The binder covers a surface of a Staphylococcus ComF family protein where helices and loops meet, and where exposed basic side chains lie among aromatic and aliphatic ones. It is a 64-residue minibinder that presents three strands and a helix to this surface.

Target sequence: MRCHYCMKTYDEEVGIRSLFLKPKIVCISCDEAIQACRFNKEGRCPYCLGAYTSGYCRNCDHLNLSTQPFERINAIFHYQGFIKTLFHQYKFLQDVALAEIFAYYIKIPAHDIDFIVPMPSSRENDIKRTFNPVKTILDFQKIAYVDCLKMNVRPKQYTLTPSERFKVQNPIYFEHDESVICLENKSILLIDDIYTTGHTAHCAADVLLQQKVRKLSMLTFAR

Starting binder: MLEIKILEVDEGEKYWIAWIYATIGKVELEDFLALPKGISKEEAEKLAKKWLKENKEYYEDELN

Predicted structure:
Amino acid sequence: MRCHYCMKTYDEEVGIRSLFLKPKIVCISCDEAIQACRFNKEGRCPYCLGAYTSGYCRNCDHLNLSTQPFERINAIFHYQGFIKTLFHQYKFLQDVALAEIFAYYIKIPAHDIDFIVPMPSSRENDIKRTFNPVKTILDFQKIAYVDCLKMNVRPKQYTLTPSERFKVQNPIYFEHDESVICLENKSILLIDDIYTTGHTAHCAADVLLQQKVRKLSMLTFAR
Amino acid sequence: MLEIKILEVDEGEKYWIAWIYATIGKVELEDFLALPKGISKEEAEKLAKKWLKENKEYYEDELN
């Protein structure tokens, strides 16, 4: 067996227990480094999972929400250690092959979810980047999703056309694809790759709530 | 060396949108902050700058 990350060879034993588990795709050293980053909710903000001290969450304070649009926010990994290294290589060095490793370790919940909506990537339409990190992982898992959110970027010119002005006023927008799926009264899972300040996620939540969804939950791969 | 700037603060429908541009070497990140509209544009700019100063480490982590 060859590790899909470090390329070192390793032995994979086949036994009765291994018949009920997925075959490994990385060596034990890489596997242990990934598992060490599993998210632990203990002592974290009950809403956004951020740093939390004596009932105070700075991230939530900065969001200044009148209501909390997500019924639940879950995270798979802490954005640290080897997970941070993998995401840097995947997103910023454009090593798309790493999606296979993420797809192996990430389990997307299906219970009480009607549709999965991936977070759009600002670089998805950029000449420098041609993939969406969330969609690519979902494609590896063969998980269906509704590609209904788009993200605008700020034009650099000082004077904006009416179309450009609308885009800078609406950094995330809803766009039907040709399949015409209605989200009204549906349970939606929004998926993002890295949750940081929560501003982008909550802008997306506002757009989805305008579609009159029944409830909205969020999963982030790293936090 | 990490460089972060607010490219512009635009008036959105529900928020002030502070557009962020961050770089380390050749690695680039485009982001935005959504700030409450009950304040002036100048106040939103100050909040965005304060947030960036307090969260500089996040952008270093994203880009490193």

All structures and outcomes described here are computed, and none has been measured.

At the start, the binder's strands lay W19 against target R154, V168 and P171, and F32 against target P171, I172, T200 and C203. Binder D10 forms a salt bridge with target R154. The binder's helix runs past target H62, Y79, K84, T196 and T197. Each candidate is made from the best design so far, called the baseline, and compared with it.

## Candidate 1: W19Y/V27K

Binder W19, on the second strand, rests against target N152, V153, R154, V168 and P171. Binder V27, on the third, touches target F92. The calculation strongly disfavors the pair, and the baseline stays. No reliable bound arrangement emerges. Tyrosine may cover too little of the tryptophan's patch, or lysine may suit the aromatic neighbor poorly, but the two effects cannot be separated.

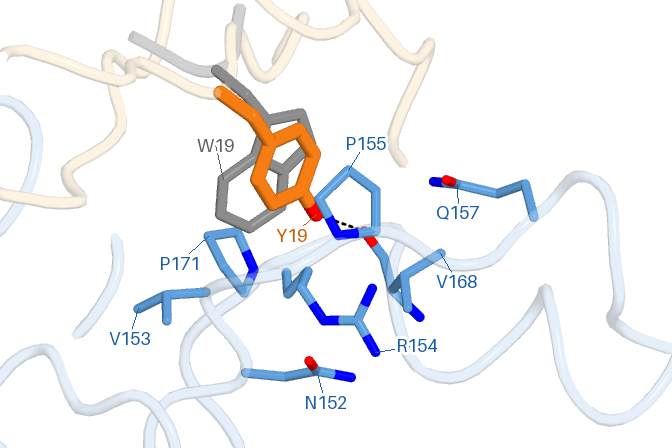
W19Y near target N152, V153, R154, V168 and P171, with the old side chain in gray, the new one in orange and target residues in blue. These views use one predicted model apiece and draw its polar contacts as dashes; some don't hold up in repeat predictions, and the text doesn't count them.

## Candidate 2: E28N/D61V

On the third strand, binder E28 grazes target R123. In the helix, binder D61 forms a salt bridge with target K84 and a backbone hydrogen bond to target Y79. Predicted affinity holds level, and neither mutation is kept. N28 finds no lasting partner, while V61 lies against target H88. Binder I24, V27 and E57 pick up contacts with target F92, Q94 and K84, respectively, which may offset the lost salt bridge.

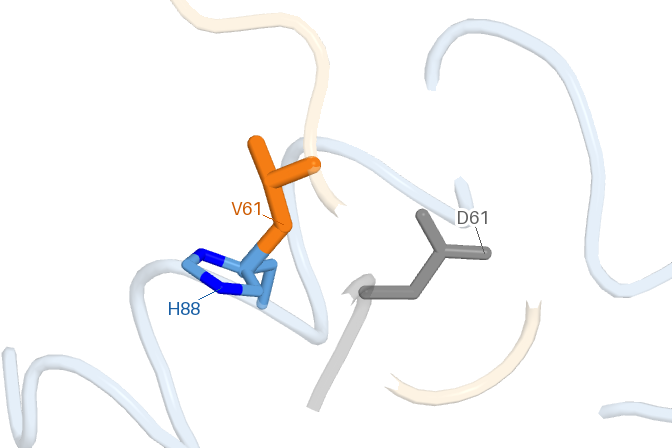
D61V beside target H88, with the old binder laid onto the new pose.

## Candidate 3: W51S/D61Y

Both positions are in the binder's helix, where W51 leans on target H62 and T197 and D61 pairs with target K84. Predicted affinity falls, and the candidate is dropped. The model cannot place this binder with confidence. Since D61 was replaceable in candidate 2, losing the broad tryptophan ring is a plausible cause, though a bulky tyrosine at 61 could also be responsible.

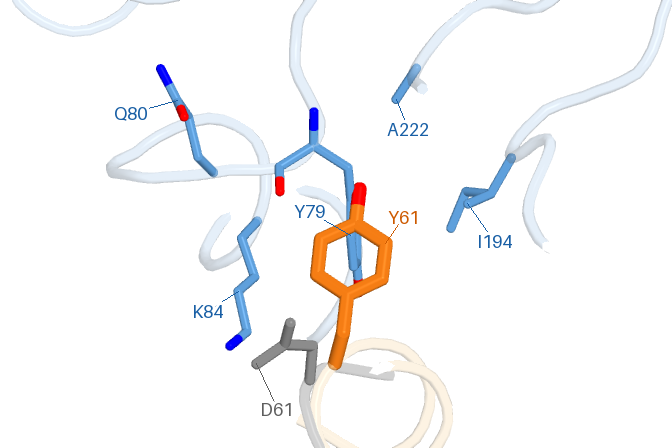
D61Y near target Y79, K84 and I194, with the variant laid onto the earlier design's pose.

## Candidate 4: E30D/E62I

Binder E30, on the third strand, only brushes target S122, R123 and V153. Binder E62, near the helix's end, is similarly loose against target Y79, K91, F92 and T196. This pair is strongly favored by the calculation and becomes the baseline.

D30 forms a salt bridge with target R123 and touches V153. I62 nestles against target F92 and T196, and its backbone hydrogen-bonds to Y79. Binder E54, Y58 and L63 also gain contacts, with target R58, N59 and F92, respectively. A branched hydrocarbon probably suits the largely nonpolar site around F92 better than a carboxylate, although this candidate cannot apportion the gain.

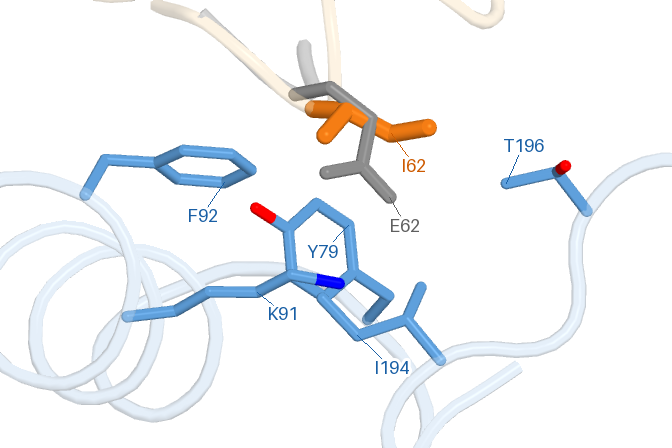
E62I among target Y79, K91, F92, I194 and T196.

## Candidate 5: E54A

In the helix, binder E54 hydrogen-bonds to target R58 through a backbone contact. With alanine, the calculation shows no clear preference, so E54 remains. A54 hardly reaches the arginine, but binder E57 now forms a salt bridge with it, perhaps making up the difference.

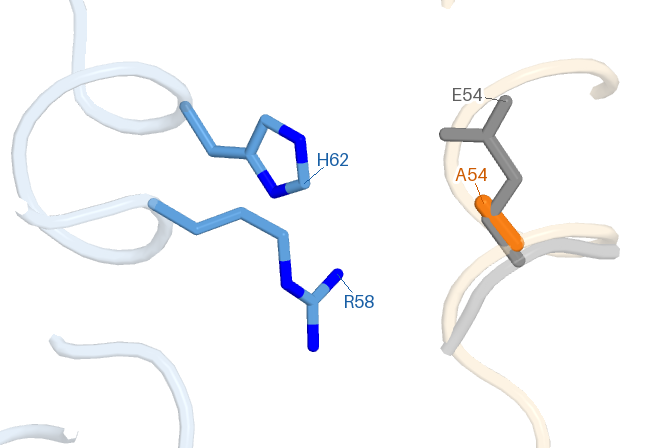
E54A near target R58 and H62.

## Candidate 6: A34G/D61M

Binder A34, on the third strand, makes a backbone hydrogen bond to target H199, and binder D61 has its salt bridge with target K84. Predicted affinity falls steeply, and the baseline stands. G34 all but loses H199, and binder W51 leaves target H62. M61 touches target Y79 and keeps only a backbone hydrogen bond to K84. Glycine's flexibility may loosen the strand, but the methionine's share of the loss is unknown.

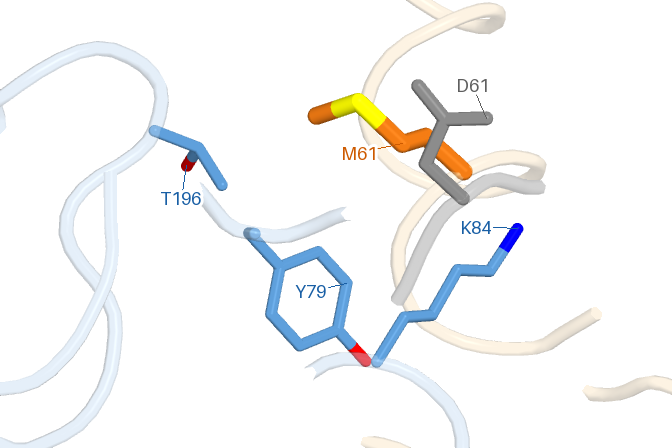
D61M near target Y79, K84 and T196.

## Candidate 7: Y58I

Binder Y58, in the helix, hydrogen-bonds to target N59 and rests on target T197. The calculation favors isoleucine, which is carried forward. I58 makes only light contact with target T196 and T197, so the contacts do not explain the gain. A smaller side chain may let the helix settle more easily.

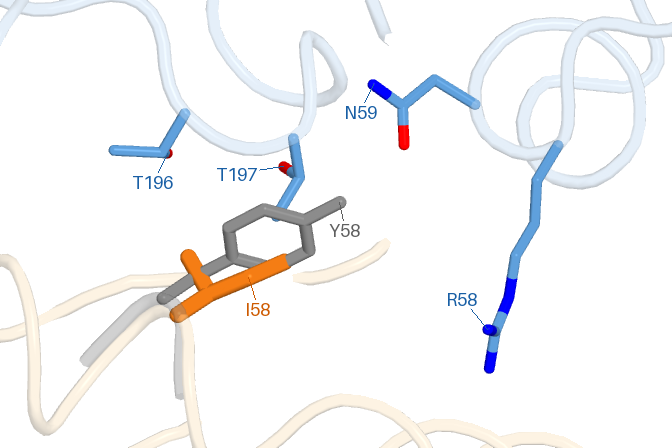
Y58I near target R58, N59, T196 and T197.

## Candidate 8: K41E

This mutation reverses the charge of binder K41, a helix residue with no stable target contact. Predicted affinity falls, and lysine stays. E41 is also out of contact, yet a salt bridge between binder E54 and target R58 disappears. Any effect is presumably indirect, perhaps through the helix's charge balance.

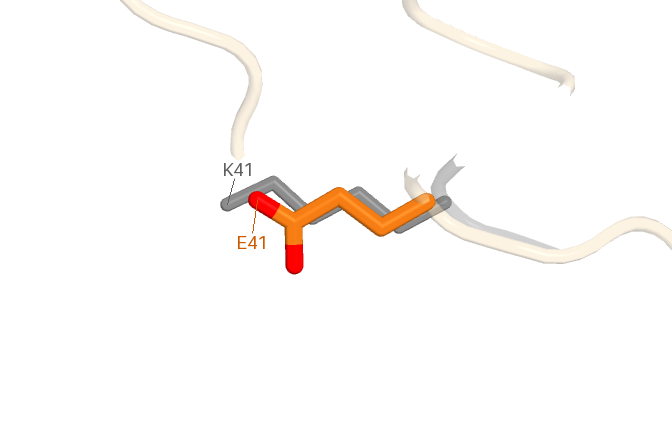
K41E, with no target residue close enough to be drawn.

## Candidate 9: L7V

On the first strand, binder L7 lies against target R154 and K156. Predicted affinity is essentially unchanged, and leucine is retained. The shorter V7 only skims R154. Binder Y21 loses target K156, while binder E28 gains target R123. This edge of the interface seems to tolerate a little less packing.

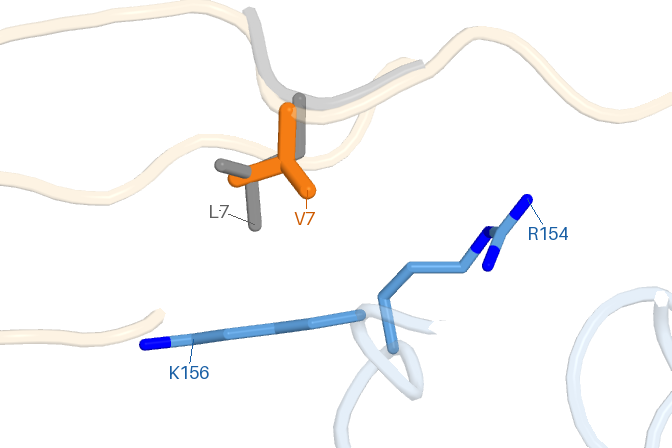
L7V beside target R154 and K156.

## Candidate 10: E13Y

Binder E13 sits in a loop, just within reach of target Q169 and N170. Tyrosine is disfavored by the calculation and is not adopted. Its ring finds no steady partner. Binder E11, Y15 and F32 gain contacts, but binder W19 and D30 both lose target V153, suggesting that the loop mutation disturbs how the strands sit.

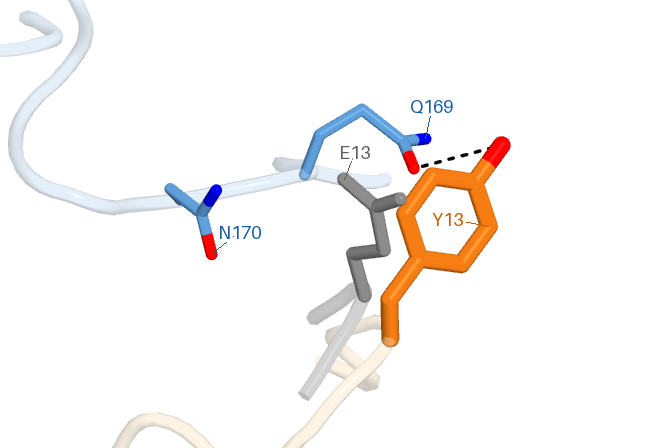
E13Y near target Q169 and N170.

## Candidate 11: E8M

Binder E8, on the first strand, lies along target R154. The calculation rates methionine about equally, leaving the baseline as it is. M8 keeps that contact and also reaches target Y158. The position apparently offers R154 a surface to rest on, and its negative charge is dispensable.

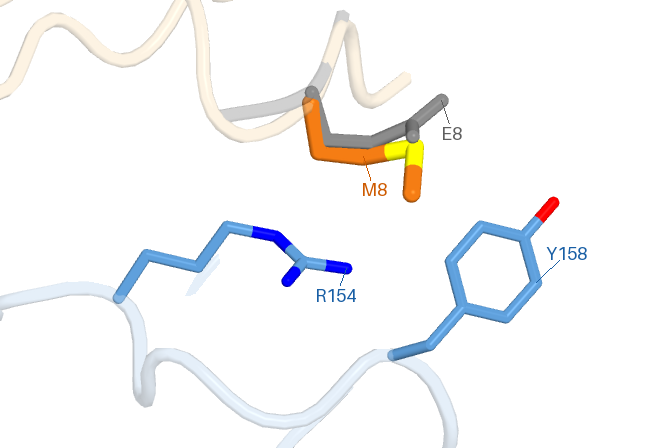
E8M beside target R154 and Y158.

## Candidate 12: D10H

Further along that strand, binder D10 forms a salt bridge with target R154 and touches target V168. Histidine brings a large fall in predicted affinity and is rejected. H10 contacts target V168 and Q169 but not R154. Binder E8 also loses R154, and binder W19 loses target N152 and V153. The carboxylate likely holds the arginine where neighboring side chains can pack around it, which a mostly neutral histidine would do poorly.

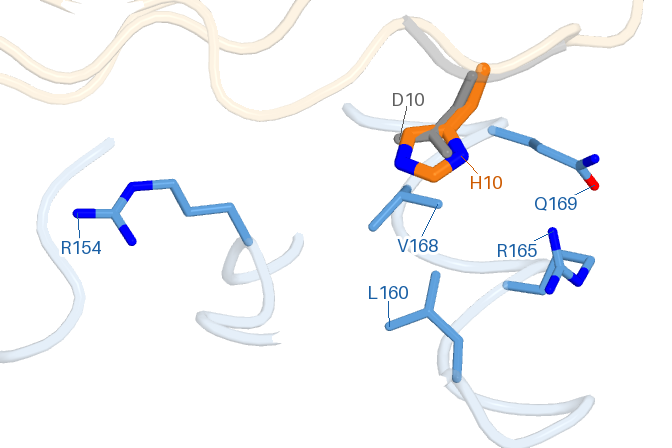
D10H among target R154, L160, R165, V168 and Q169.

## Candidate 13: N55Y

Binder N55, in the helix, makes only glancing contact with target R58. Predicted affinity rises with tyrosine, giving a new baseline.

Y55 lies against target H62, T197 and H199 and hydrogen-bonds to H199. Around it, binder W51 trades target T197 for H199, binder E54 hydrogen-bonds to target H62, and binder I62 reaches target I194. The ring probably fills space that asparagine left open, with a polar tip suited to a histidine-lined site.

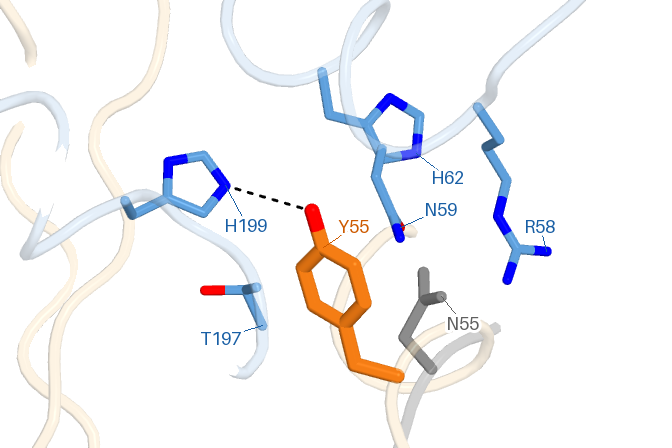
N55Y among target R58, N59, H62, T197 and H199.

## Candidate 14: L63H/N64S

At the binder's C-terminus, L63 rests on target F92 and makes a backbone hydrogen bond to target H88, while N64 grazes target K84 and H88. The pair is heavily disfavored by the calculation and is discarded. Neither new residue holds a contact, and the binder shifts, weakening the packing of D10, Y55 and I58 on target R154, H199 and T196. Losing leucine's nonpolar contact is the likelier cause, though it is not tested alone.

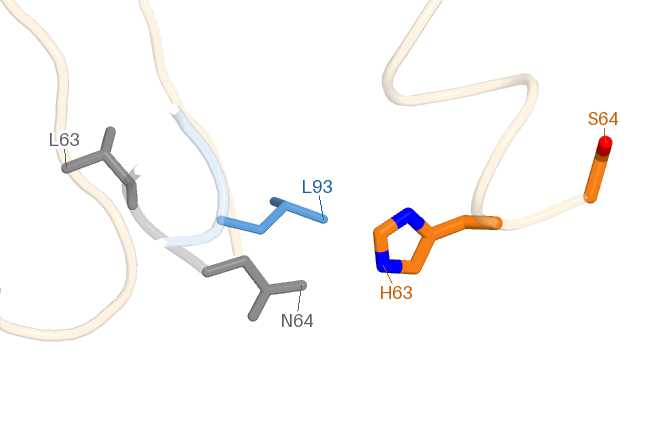
L63H/N64S near target L93, with the old binder laid onto the new pose.

## Candidate 15: E11F

In the baseline, binder E11, on the first strand, has only slight contact with target Q169. Predicted affinity falls sharply, so glutamate stays. The model finds no dependable binding position, leaving no contacts to explain the loss. A large hydrophobic ring may fit poorly at this polar edge or may disturb the strand.

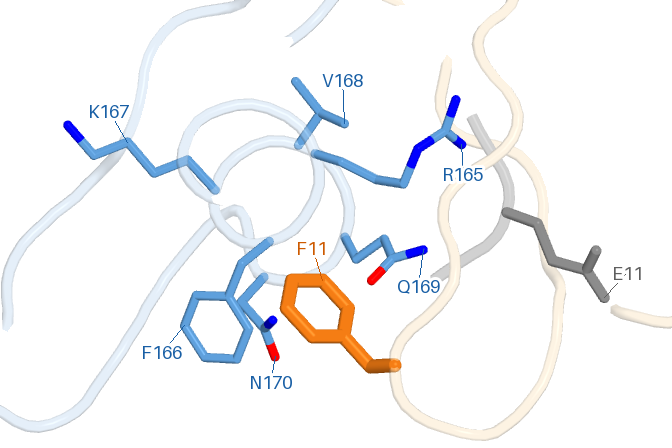
E11F near target R165, K167, V168 and Q169, with the variant laid onto the earlier design's pose.

## Candidate 16: I62F/N64Q

Binder I62 sits among target Y79, F92, I194 and T196, with a backbone hydrogen bond to Y79. Binder N64 lightly touches target K84 and H88. The calculation neither favors nor disfavors the pair, and the baseline is kept. F62 preserves the isoleucine's contacts and adds target K91, while Q64 stays peripheral. The site appears to accept either aliphatic or aromatic bulk.

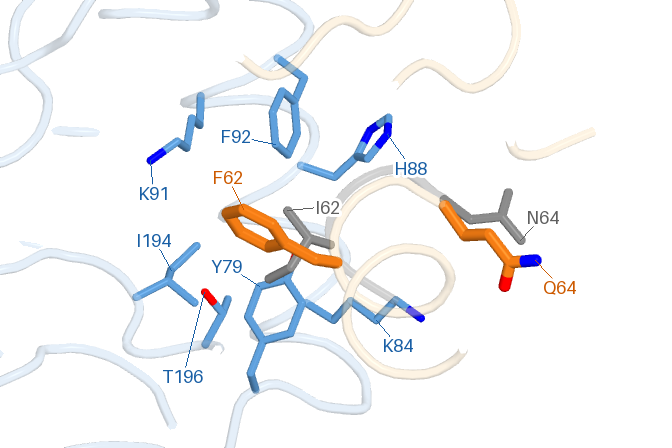
I62F/N64Q near target Y79, K84, H88, K91, F92, I194 and T196.

## Candidate 17: D30E

This mutation restores the starting residue at binder position 30, where aspartate forms a salt bridge with target R123. Predicted affinity barely moves, and D30 is retained. E30 hydrogen-bonds to target S122 instead. Either acid serves in this background, which suggests that E62I supplied most of candidate 4's gain.

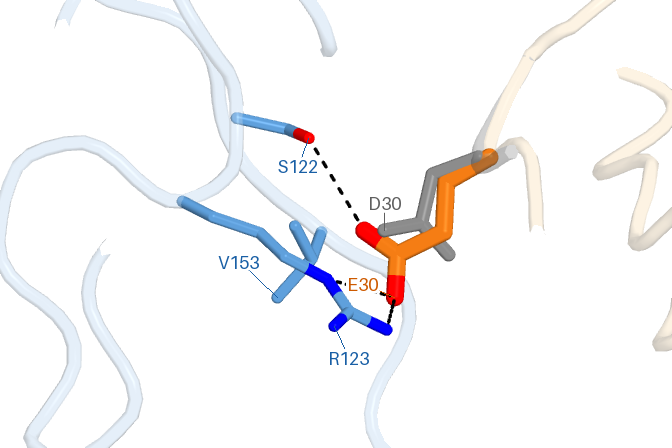
D30E near target S122, R123 and V153.

## Candidate 18: Y55F

This mutation removes only the hydroxyl of binder Y55, which rests on target H62, T197 and H199 and hydrogen-bonds to H199. The calculation disfavors it by a wide margin, and tyrosine stays. The binder shifts, carrying F55 over to target H88 and F92, while binder V27, F32 and L33 lose target F92, C203 and H199, respectively. The hydroxyl probably secures the ring between the histidines, and without it a purely nonpolar ring may favor another patch.

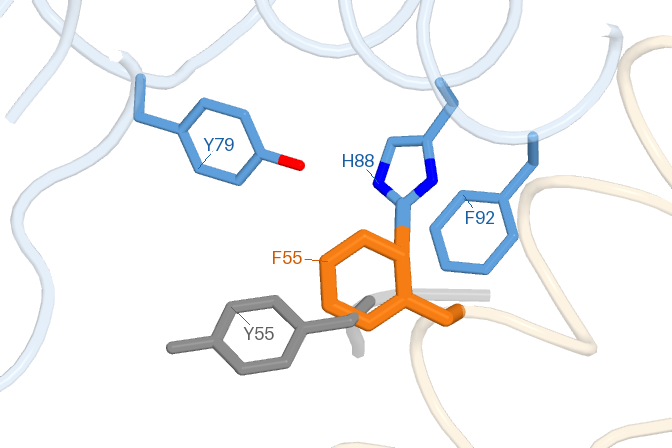
Y55F near target Y79, H88 and F92, with the old binder laid onto the new pose.

## The resulting design

The best design overall is candidate 13, which carries E30D/N55Y/Y58I/E62I. Its predicted affinity is far above that of the start, and its interface is modelled with confidence.

Final binder: MLEIKILEVDEGEKYWIAWIYATIGKVELDDFLALPKGISKEEAEKLAKKWLKEYKEIYEDILN

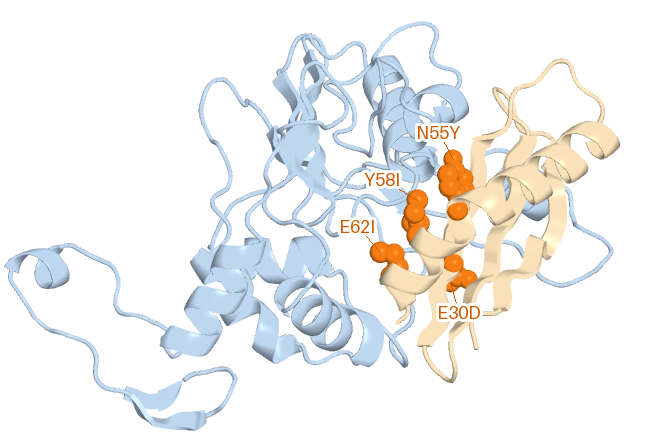
The whole final complex, with the target in pale blue, the binder in pale orange and the side chains that differ from the start as orange spheres.

## What this target wants

Along the binder's helix, the predictions favor tyrosine at 55, with its ring against target H62 and T197 and its hydroxyl available to H199. They favor isoleucine over tyrosine at 58, and a sizeable hydrophobic residue, isoleucine or phenylalanine, at 62 against target Y79, F92, I194 and T196.

On the strands, they favor aspartate at binder position 10, paired with target R154, and accept either acid at 30. Binder F32 packs against target P171, I172, T200 and C203, but is never varied. Binder W19, V27, A34, W51 and L63 look worth preserving, although each was replaced only alongside another mutation. Binder positions 7, 8 and 54 tolerate the substitutions tried, with no predicted benefit.

The predictions argue against histidine at binder position 10, phenylalanine at 55, a charge reversal at 41, and the aromatic substitutions at the lightly engaged positions 11 and 13. They favor added bulk where it meets a matching surface, with the polar groups that position it left intact.